User: One arginine stands out in a site built mostly from valine, leucine, alanine, glycine and methionine. The target is DNA gyrase subunit A from an unclassified Armatimonadota bacterium, perhaps only one domain of it. I want to learn what a 90-residue binder needs here.
Target sequence: MAEAALIVTKNGYGKIVGTDDYPTRGRGGKGVRTFKVLDGDDAVAAAAHVQTGMGQRVLIVTAGGMALMTEVDNIATRSRTAGGVKLMEVDEGDEVAALVV
Starting binder: ERPEVVIGGLGNLDDEELEELVDGFRELAKAWAADDGARRALAEAFEKLGAVFARILAKRLRERGASEEEIRERIERVKENWRRVLREFQ

Predicted structure:
Amino acid sequence: MAEAALIVTKNGYGKIVGTDDYPTRGRGGKGVRTFKVLDGDDAVAAAAHVQTGMGQRVLIVTAGGMALMTEVDNIATRSRTAGGVKLMEVDEGDEVAALVV
Amino acid sequence: ERPEVVIGGLGNLDDEELEELVDGFRELAKAWAADDGARRALAEAFEKLGAVFARILAKRLRERGASEEEIRERIERVKENWRRVLREFQ
């Protein structure tokens, strides 16, 4: 198994980043780029620790109450500075608000 | 390790709505992490969260002037979505 981070944006884009590549402590969230946002209206919504290679499932939930379940191993692994891939369709006016891992 | 729930922005919730959502997610996280014997608890948690989200959505739609028919349709879509996700666990 390998430790990693799942990062998901408000518009439903996400990626897996290896543990060597993700911020862990301090004020790293300030000024540390963890996700390249390609749409100016998008932003990181949530991040969670996950394990690859184990069949771990994740639930992504929007503020409007829509949910999607997928497996960690189906999510693309990308570098810290890369953009994500679409994990979930998010309705206009809605946004990702929670992860369960 | 224990399941993790990360909650971002949920919009403008009153204290009771927030408490219900937090409780619902905590129940879900417990059932999510449980072994095979917890399927009933998972179903209960999914049903609870679907209902809580539906109630919050209904309030927001009324505040925006939506018709009761639109509200009913939107609420049912939320509840059905949570039932679908639960079926995917099985």
What holds the two together at the outset?

Advisor: Everything here, structures and binding effects alike, is computed; nothing has been measured. In the model, the arginine is target Arg57, and binder Trp32 (helix 2) and Phe89 (helix 4) pack on it. Binder helix 1 runs along target residues 97 to 101, mostly through backbone hydrogen bonds. Helix 4 brings Trp82 and Asn81, whose side chains hydrogen-bond to the backbone of target Gly65 and Ala67, and Arg77, which forms a salt bridge with target Asp91. The starting binder is the first working design.

User: Take G9A with E88R. Gly9, on helix 1, lies lightly against target Ala63, Glu95 and Ala97, and Glu88, on helix 4, just reaches Met69. What happens?

Advisor: The design scores level with the working design, which stays. Ala9 keeps its light contact with Glu95 and Ala97. Arg88 adds only a glancing touch on Arg57, where two like charges probably offer little.

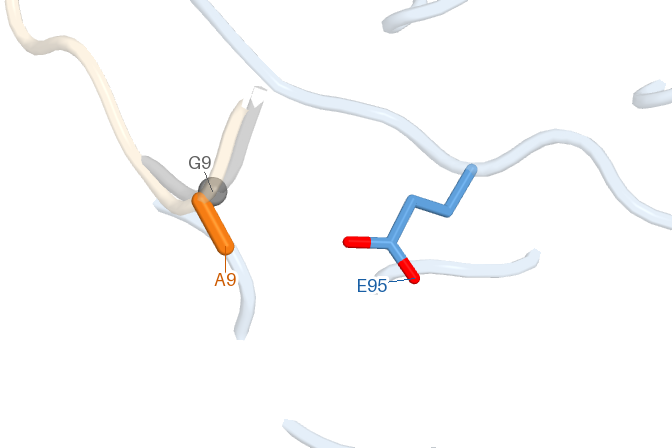
G9A in close-up, with the old side chain gray, the new one orange and target Glu95 blue. Here and below, any dashes link polar atoms that lie close in one sampled model; some don't hold up in repeat predictions, and the text doesn't count them.

User: And G9S, W32E and E88W together? Trp32 covers target Arg57, Val58, Leu59 and Val100.

Advisor: That scores far below, and the working design stands. The model no longer places any of the three new residues reliably. Glu32 is a plausible culprit, since a small charged side chain can't replace a broad aromatic one over Val58, Leu59 and Val100, but the three mutations aren't separated.

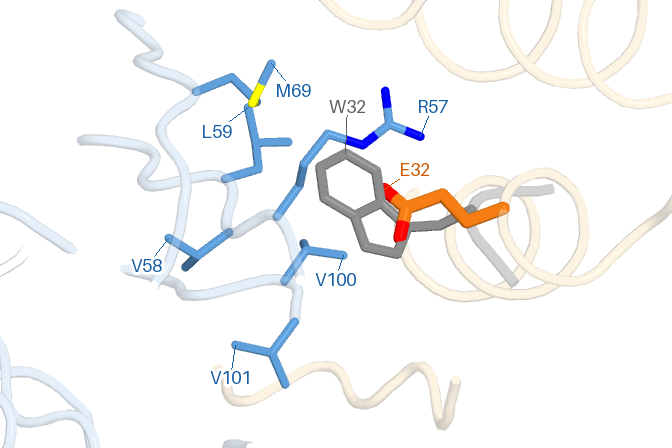
W32E beside target Arg57, Val58, Leu59, Met69, Val100 and Val101.

User: What about three on helix 4: W82M, V85Y and F89N? Trp82 packs on target Leu59, Val61 and Ala67 and bonds to the Gly65 backbone, Val85 sits on Ala67, and Phe89 covers Arg57 and Met69.

Advisor: This design also scores far below and is dropped, again with no dependable placement. Methionine can't make Trp82's side-chain hydrogen bond, and asparagine is a poor match for greasy Met69. Either could contribute; the trio doesn't say which.

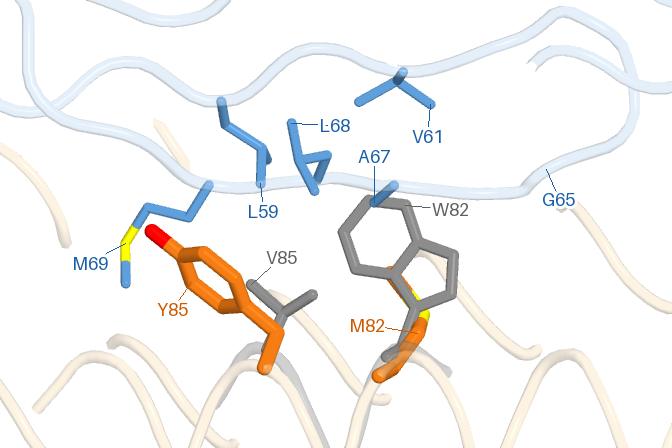
W82M and V85Y, laid onto the earlier pose, near target Leu59, Val61, Gly65, Ala67, Leu68 and Met69.

User: Next, P3Y, V78W and N81F. Pro3, in the leading loop, grazes target Val101; Val78 packs on Gly65; Asn81 packs on Met66 and Ala67 and bonds to the Ala67 backbone.

Advisor: It scores far below, so the working design is unchanged. The new residues have no trustworthy position. Phenylalanine has no polar group to replace Asn81's hydrogen bond, which may matter, though two bulky aromatics arrive alongside it.

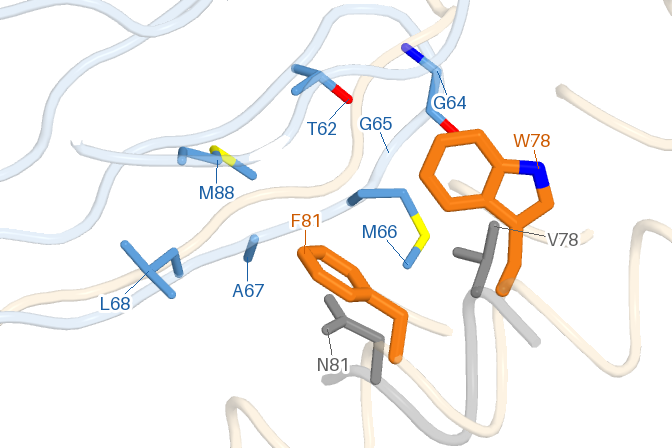
N81F and V78W, laid onto the earlier pose, near target Gly64, Gly65, Met66 and Ala67.

User: Now polar swaps: E4R, I7Q and L57Q. Glu4 packs on target Ala48 and Val101 and pairs with Val101 backbone to backbone. Ile7 brushes Ala97 and Ala98, and Leu57, on helix 3, brushes Gly64.

Advisor: The score is level, so nothing carries forward. Arg4 keeps the Val101 pairing, and its side chain gains a hydrogen bond to the His49 backbone. Gln57 now packs on Gly64, while Gln7 touches what Ile7 did. Elsewhere, Val78 loses its packing on Gly65, which may offset some of the gain.

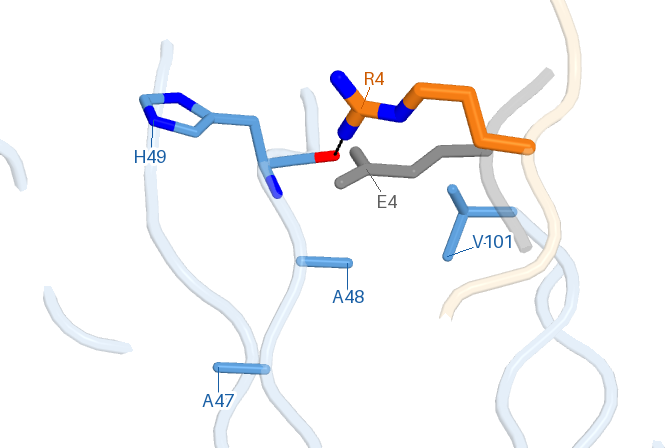
E4R near target Ala47, Ala48, His49 and Val101.

User: Try G8R, G9A and F89I. Gly8 pairs with the target's Ala97 through its backbone; Gly9 and Phe89 are as before.

Advisor: This one scores above and becomes the working design. Arg8 keeps the Ala97 pairing while its side chain packs on Ala45 and bonds to that residue's backbone. Ile89 still packs on Met69, and its own backbone bonds to Arg57. Ala9 has no steady contact. The long polar side chain at position 8 probably helps, but the credit is shared.

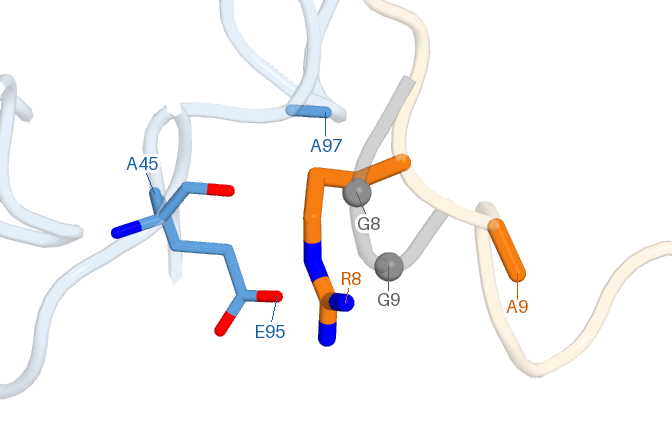
G8R and G9A near target Ala45, Glu95 and Ala97.

User: On that design, L57A with V78I? Leu57 only brushes target Gly64, and Val78 lightly touches Gly64, Gly65 and Met66.

Advisor: It scores above again, and both mutations are kept. Yet Ile78 touches the same three residues just as lightly, and Ala57 touches nothing steadily. The contacts don't explain the gain.

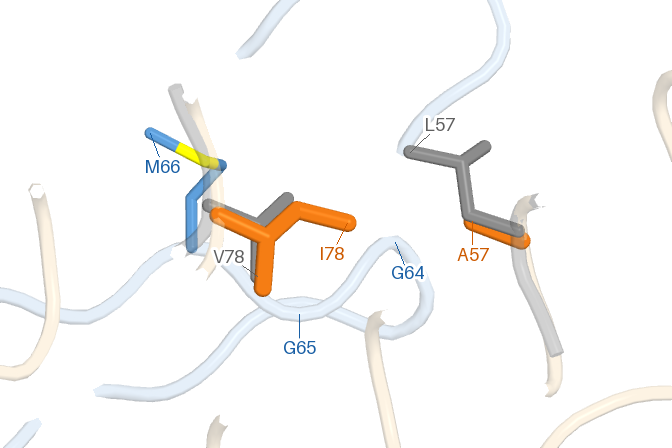
V78I and L57A near target Gly64, Gly65 and Met66.

User: Then V5N, A31H and E47A. Val5 packs on target Val100; Ala31, on helix 2, and Glu47, on helix 3, have no steady contact.

Advisor: The design scores above, so all three join the working design. Asn5's side chain bonds to the Ala45 backbone and packs on Ala97. His31 and Ala47 still touch nothing steadily. Helix 1 resettles: Val6 now packs on Ala97 and Ala9 on Glu95, while Glu4 and Val6 lose their backbone pairings with Val101 and Leu99. Asn5 is the likeliest contributor, because its polar side chain can satisfy exposed backbone.

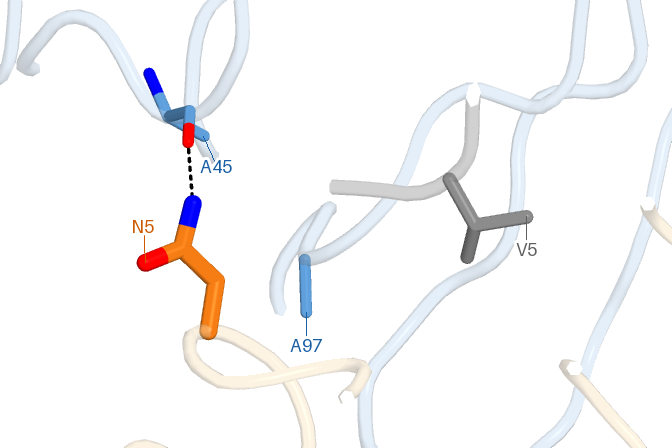
V5N near target Ala45 and Ala97, with the old binder laid onto the new pose.

User: How about L13Y, E73R and W82F? Leu13, in a loop, and Glu73, on helix 4, make no steady contact. Trp82 still has its packing and its bond to Gly65.

Advisor: It scores below, so the working design stays. Tyr13's side chain does bond to the Ala63 backbone, and Phe82 still packs on Gly65 and Ala67. But Phe82 can't make tryptophan's hydrogen bond, and its packing on Leu59 and Val61 is gone. The pose shifts too, costing Asn5 its contacts with Ala45 and Ala97. Arg73 touches nothing steadily.

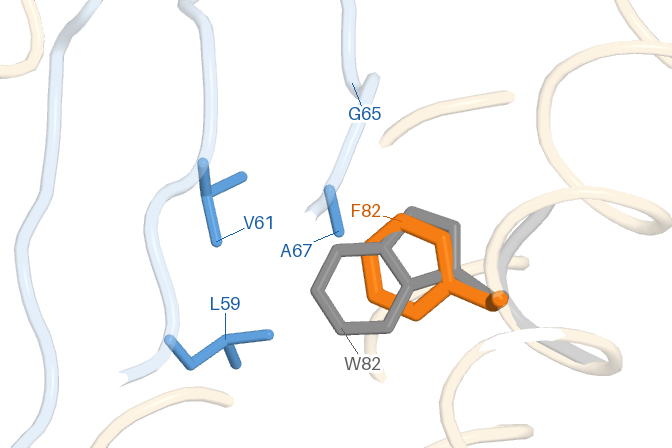
W82F near target Leu59, Val61, Gly65 and Ala67.

User: Suppose V6I replaces E73R, giving V6I, L13Y and W82F. Val6 packs on target Ala97.

Advisor: That scores far below and isn't kept. Ile6 only skims Leu99, and Asn5 again loses Ala45 and Ala97. Tyr13 repeats its bond to Ala63, and Phe82 repeats its reduced packing. The missing Trp82 bond is again a reasonable suspect, not a proven one.

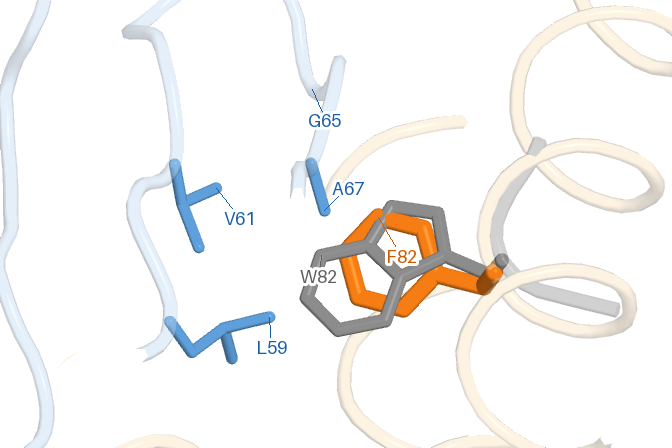
W82F, made alongside V6I and L13Y, near target Leu59, Val61, Gly65 and Ala67.

User: And L13Y with R2L, leaving Trp82 alone? Neither Arg2, in the leading loop, nor Leu13 has a steady contact.

Advisor: The design scores far below, and the working design holds. The model can't settle on a placement for either new residue. Since neither old residue was holding the target, contacts don't explain the drop.

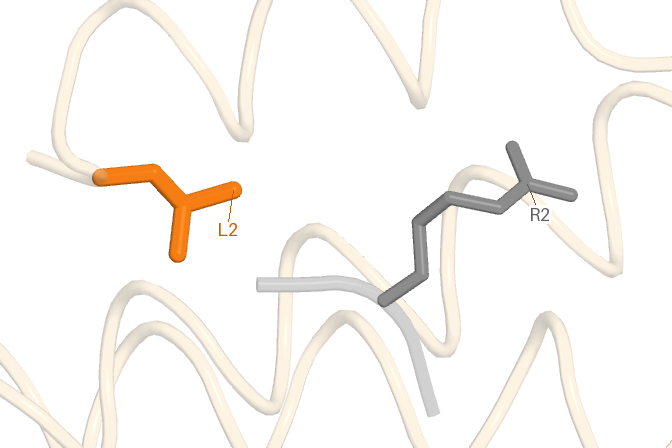
R2L laid onto the earlier pose, with no target residue close enough to draw.

User: What if it's just L13Y and W82F?

Advisor: Far below once more, so neither is adopted. Tyr13 bonds to the Ala63 backbone and packs on that residue, but Phe82 lacks the Gly65 bond, the pose shifts and Asn5 loses its contacts. The new tyrosine bond evidently doesn't make up for the losses.

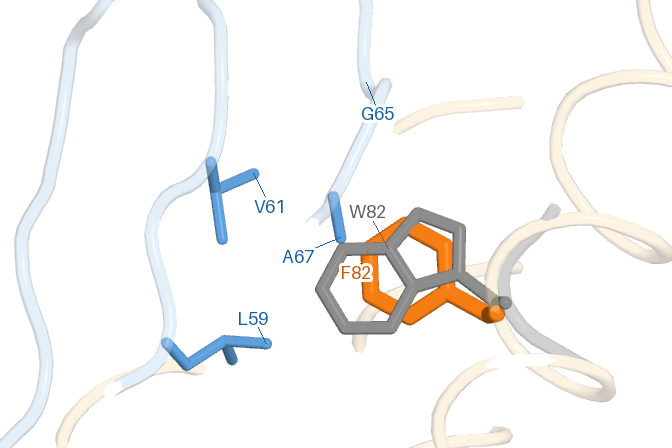
W82F, paired with L13Y, near target Leu59, Val61, Gly65 and Ala67.

User: Consider F53N, N81F and V85I. Phe53, on helix 3, packs on target Val61 and Gly65; Asn81 packs on Met66 and bonds to the Ala67 backbone; Val85 packs on Ala67.

Advisor: It scores far below, and the working design remains. No reliable placement survives. Asn53 and Phe81 put a polar group where the contact was greasy and a greasy one where it was polar, a likely double mismatch, though V85I is in the mix.

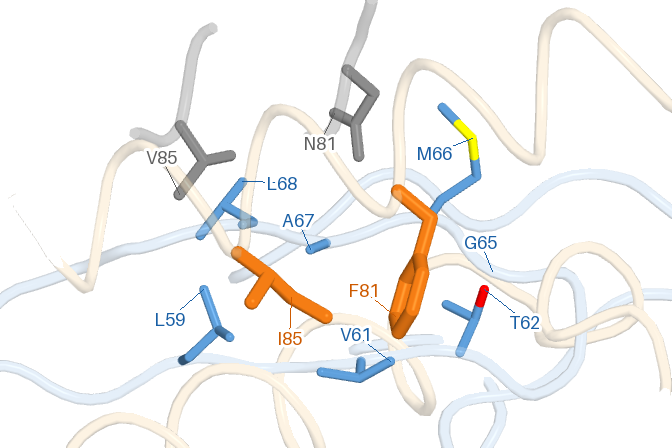
N81F and V85I, laid onto the earlier pose, near target Val61, Gly65, Met66 and Ala67.

User: A29R with E88Q? Ala29, on helix 2, brushes target Val100, and Glu88 brushes Met69.

Advisor: The two designs score level, so no change is made. Arg29's side chain bonds to the Leu99 backbone, and Gln88 merely brushes Met69. Meanwhile Ile89 loses its bond to Arg57 and its packing on Met69, which may cancel the gain.

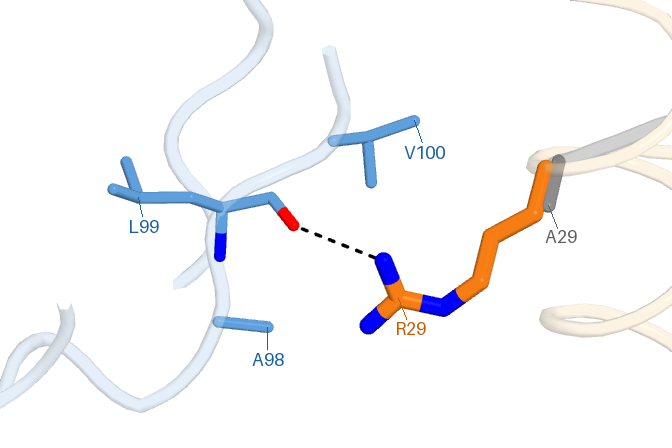
A29R near target Ala98, Leu99 and Val100.

User: E1S and V6I? Glu1 has no steady contact, while Val6 packs on target Ala97.

Advisor: Level again, and the working design stays. Ile6 packs on Val61, Ala63, Ala97 and Ala98, as a slightly larger greasy side chain might, but Phe25 gives up Ala98. Ser1 just grazes Leu99.

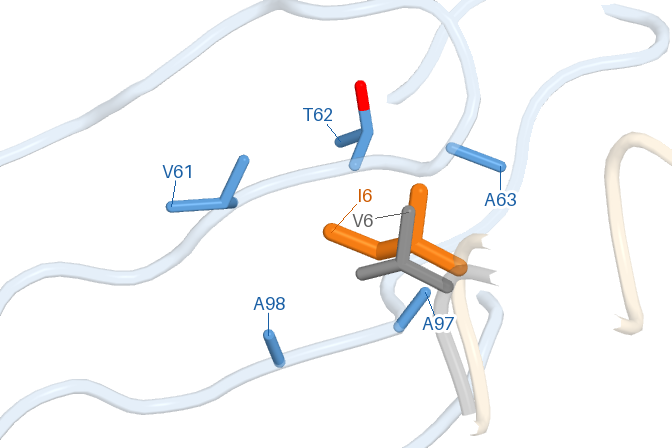
V6I near target Val61, Thr62, Ala63, Ala97 and Ala98.

User: Then go bigger: V6F and F53W, starting from Val6 on target Ala97 and Phe53 on Val61 and Gly65.

Advisor: This scores far below and is set aside, despite richer local contacts. Phe6 packs on Ala97 and Ala98; Trp53 reaches Val61, Thr62, Gly65 and Ala97 and bonds to the backbone of Thr62 and Ala63. But Asn5 loses Ala97, Phe25 loses Val61 and Trp82 loses Leu59. The added bulk may be crowding out its neighbors.

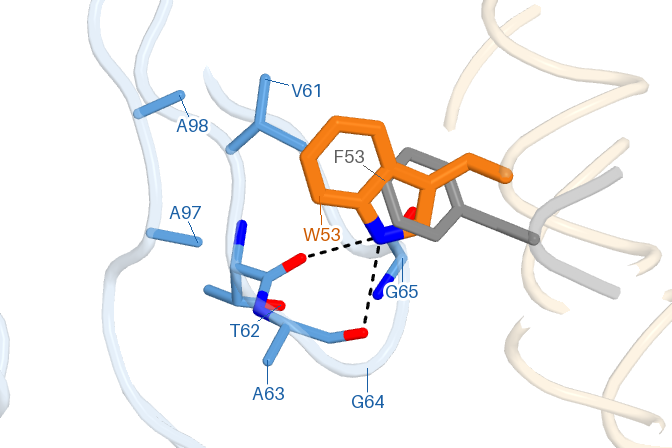
F53W near target Val61, Thr62, Ala63, Gly65 and Ala97.

User: And V6T, F53M and R77I? Arg77 packs on target Met66 and holds the salt bridge with Asp91.

Advisor: It scores below, and the working design is kept. Thr6 only skims Ala98, Met53 keeps Gly65 but not Val61, and Ile77 keeps Met66 but, being uncharged, not the salt bridge. Arg74 picks up a salt bridge with Asp91, so the thinner greasy packing may weigh more, but the mutations aren't separated.

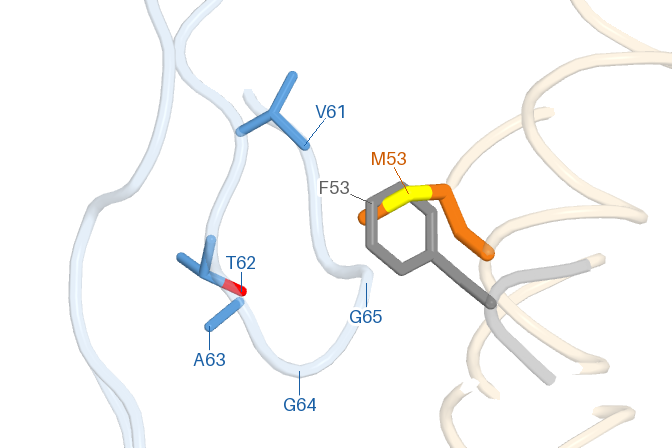
F53M near target Val61, Thr62, Ala63, Gly64 and Gly65.

User: So which design comes out on top?

Advisor: The one carrying G8R, G9A, F89I, L57A, V78I, V5N, A31H and E47A. It scores far above the starting binder, and its predicted interface is confident.
Best design: ERPENVIRALGNLDDEELEELVDGFRELAKHWAADDGARRALAEAFAKLGAVFARIAAKRLRERGASEEEIRERIERIKENWRRVLREIQ

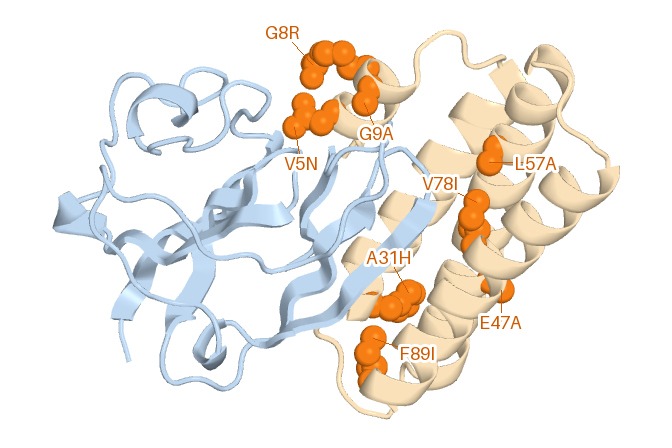
The whole complex, target pale blue and binder pale orange, with side chains that differ from the start as orange spheres.

User: What does this target want from a binder, then?

Advisor: The predictions favor broad aromatics over the greasy strands: Trp32 across Arg57, Leu59 and Val100, Trp82 on Leu59, Val61 and Ala67, and Phe53 on Val61 and Gly65. Every replacement tried at these three positions comes in a lower-scoring design, though always with other mutations. Polar side chains suit the exposed backbone: Asn81 at Ala67, Trp82 at Gly65 and Asn5 at Ala45. Arg77 suits acidic Asp91.

Position 6 wants a modest greasy side chain. Valine serves, and isoleucine can match it, while phenylalanine and threonine appear only in designs that score lower. Position 89 accepts isoleucine against Met69. Arg8 arrives with a gain, but its contact with Ala45 isn't among the final design's main ones, so its role is unsure.

What to avoid is greasy residues at 81, a charge at 32, and trading Trp82 for phenylalanine or methionine. L13Y is also best left out: it gains a bond to Ala63, yet every design with it scores lower. No mutation is tested alone, so these are leanings, not proofs. The broader lesson is that a new contact is worth having only if the old ones survive it.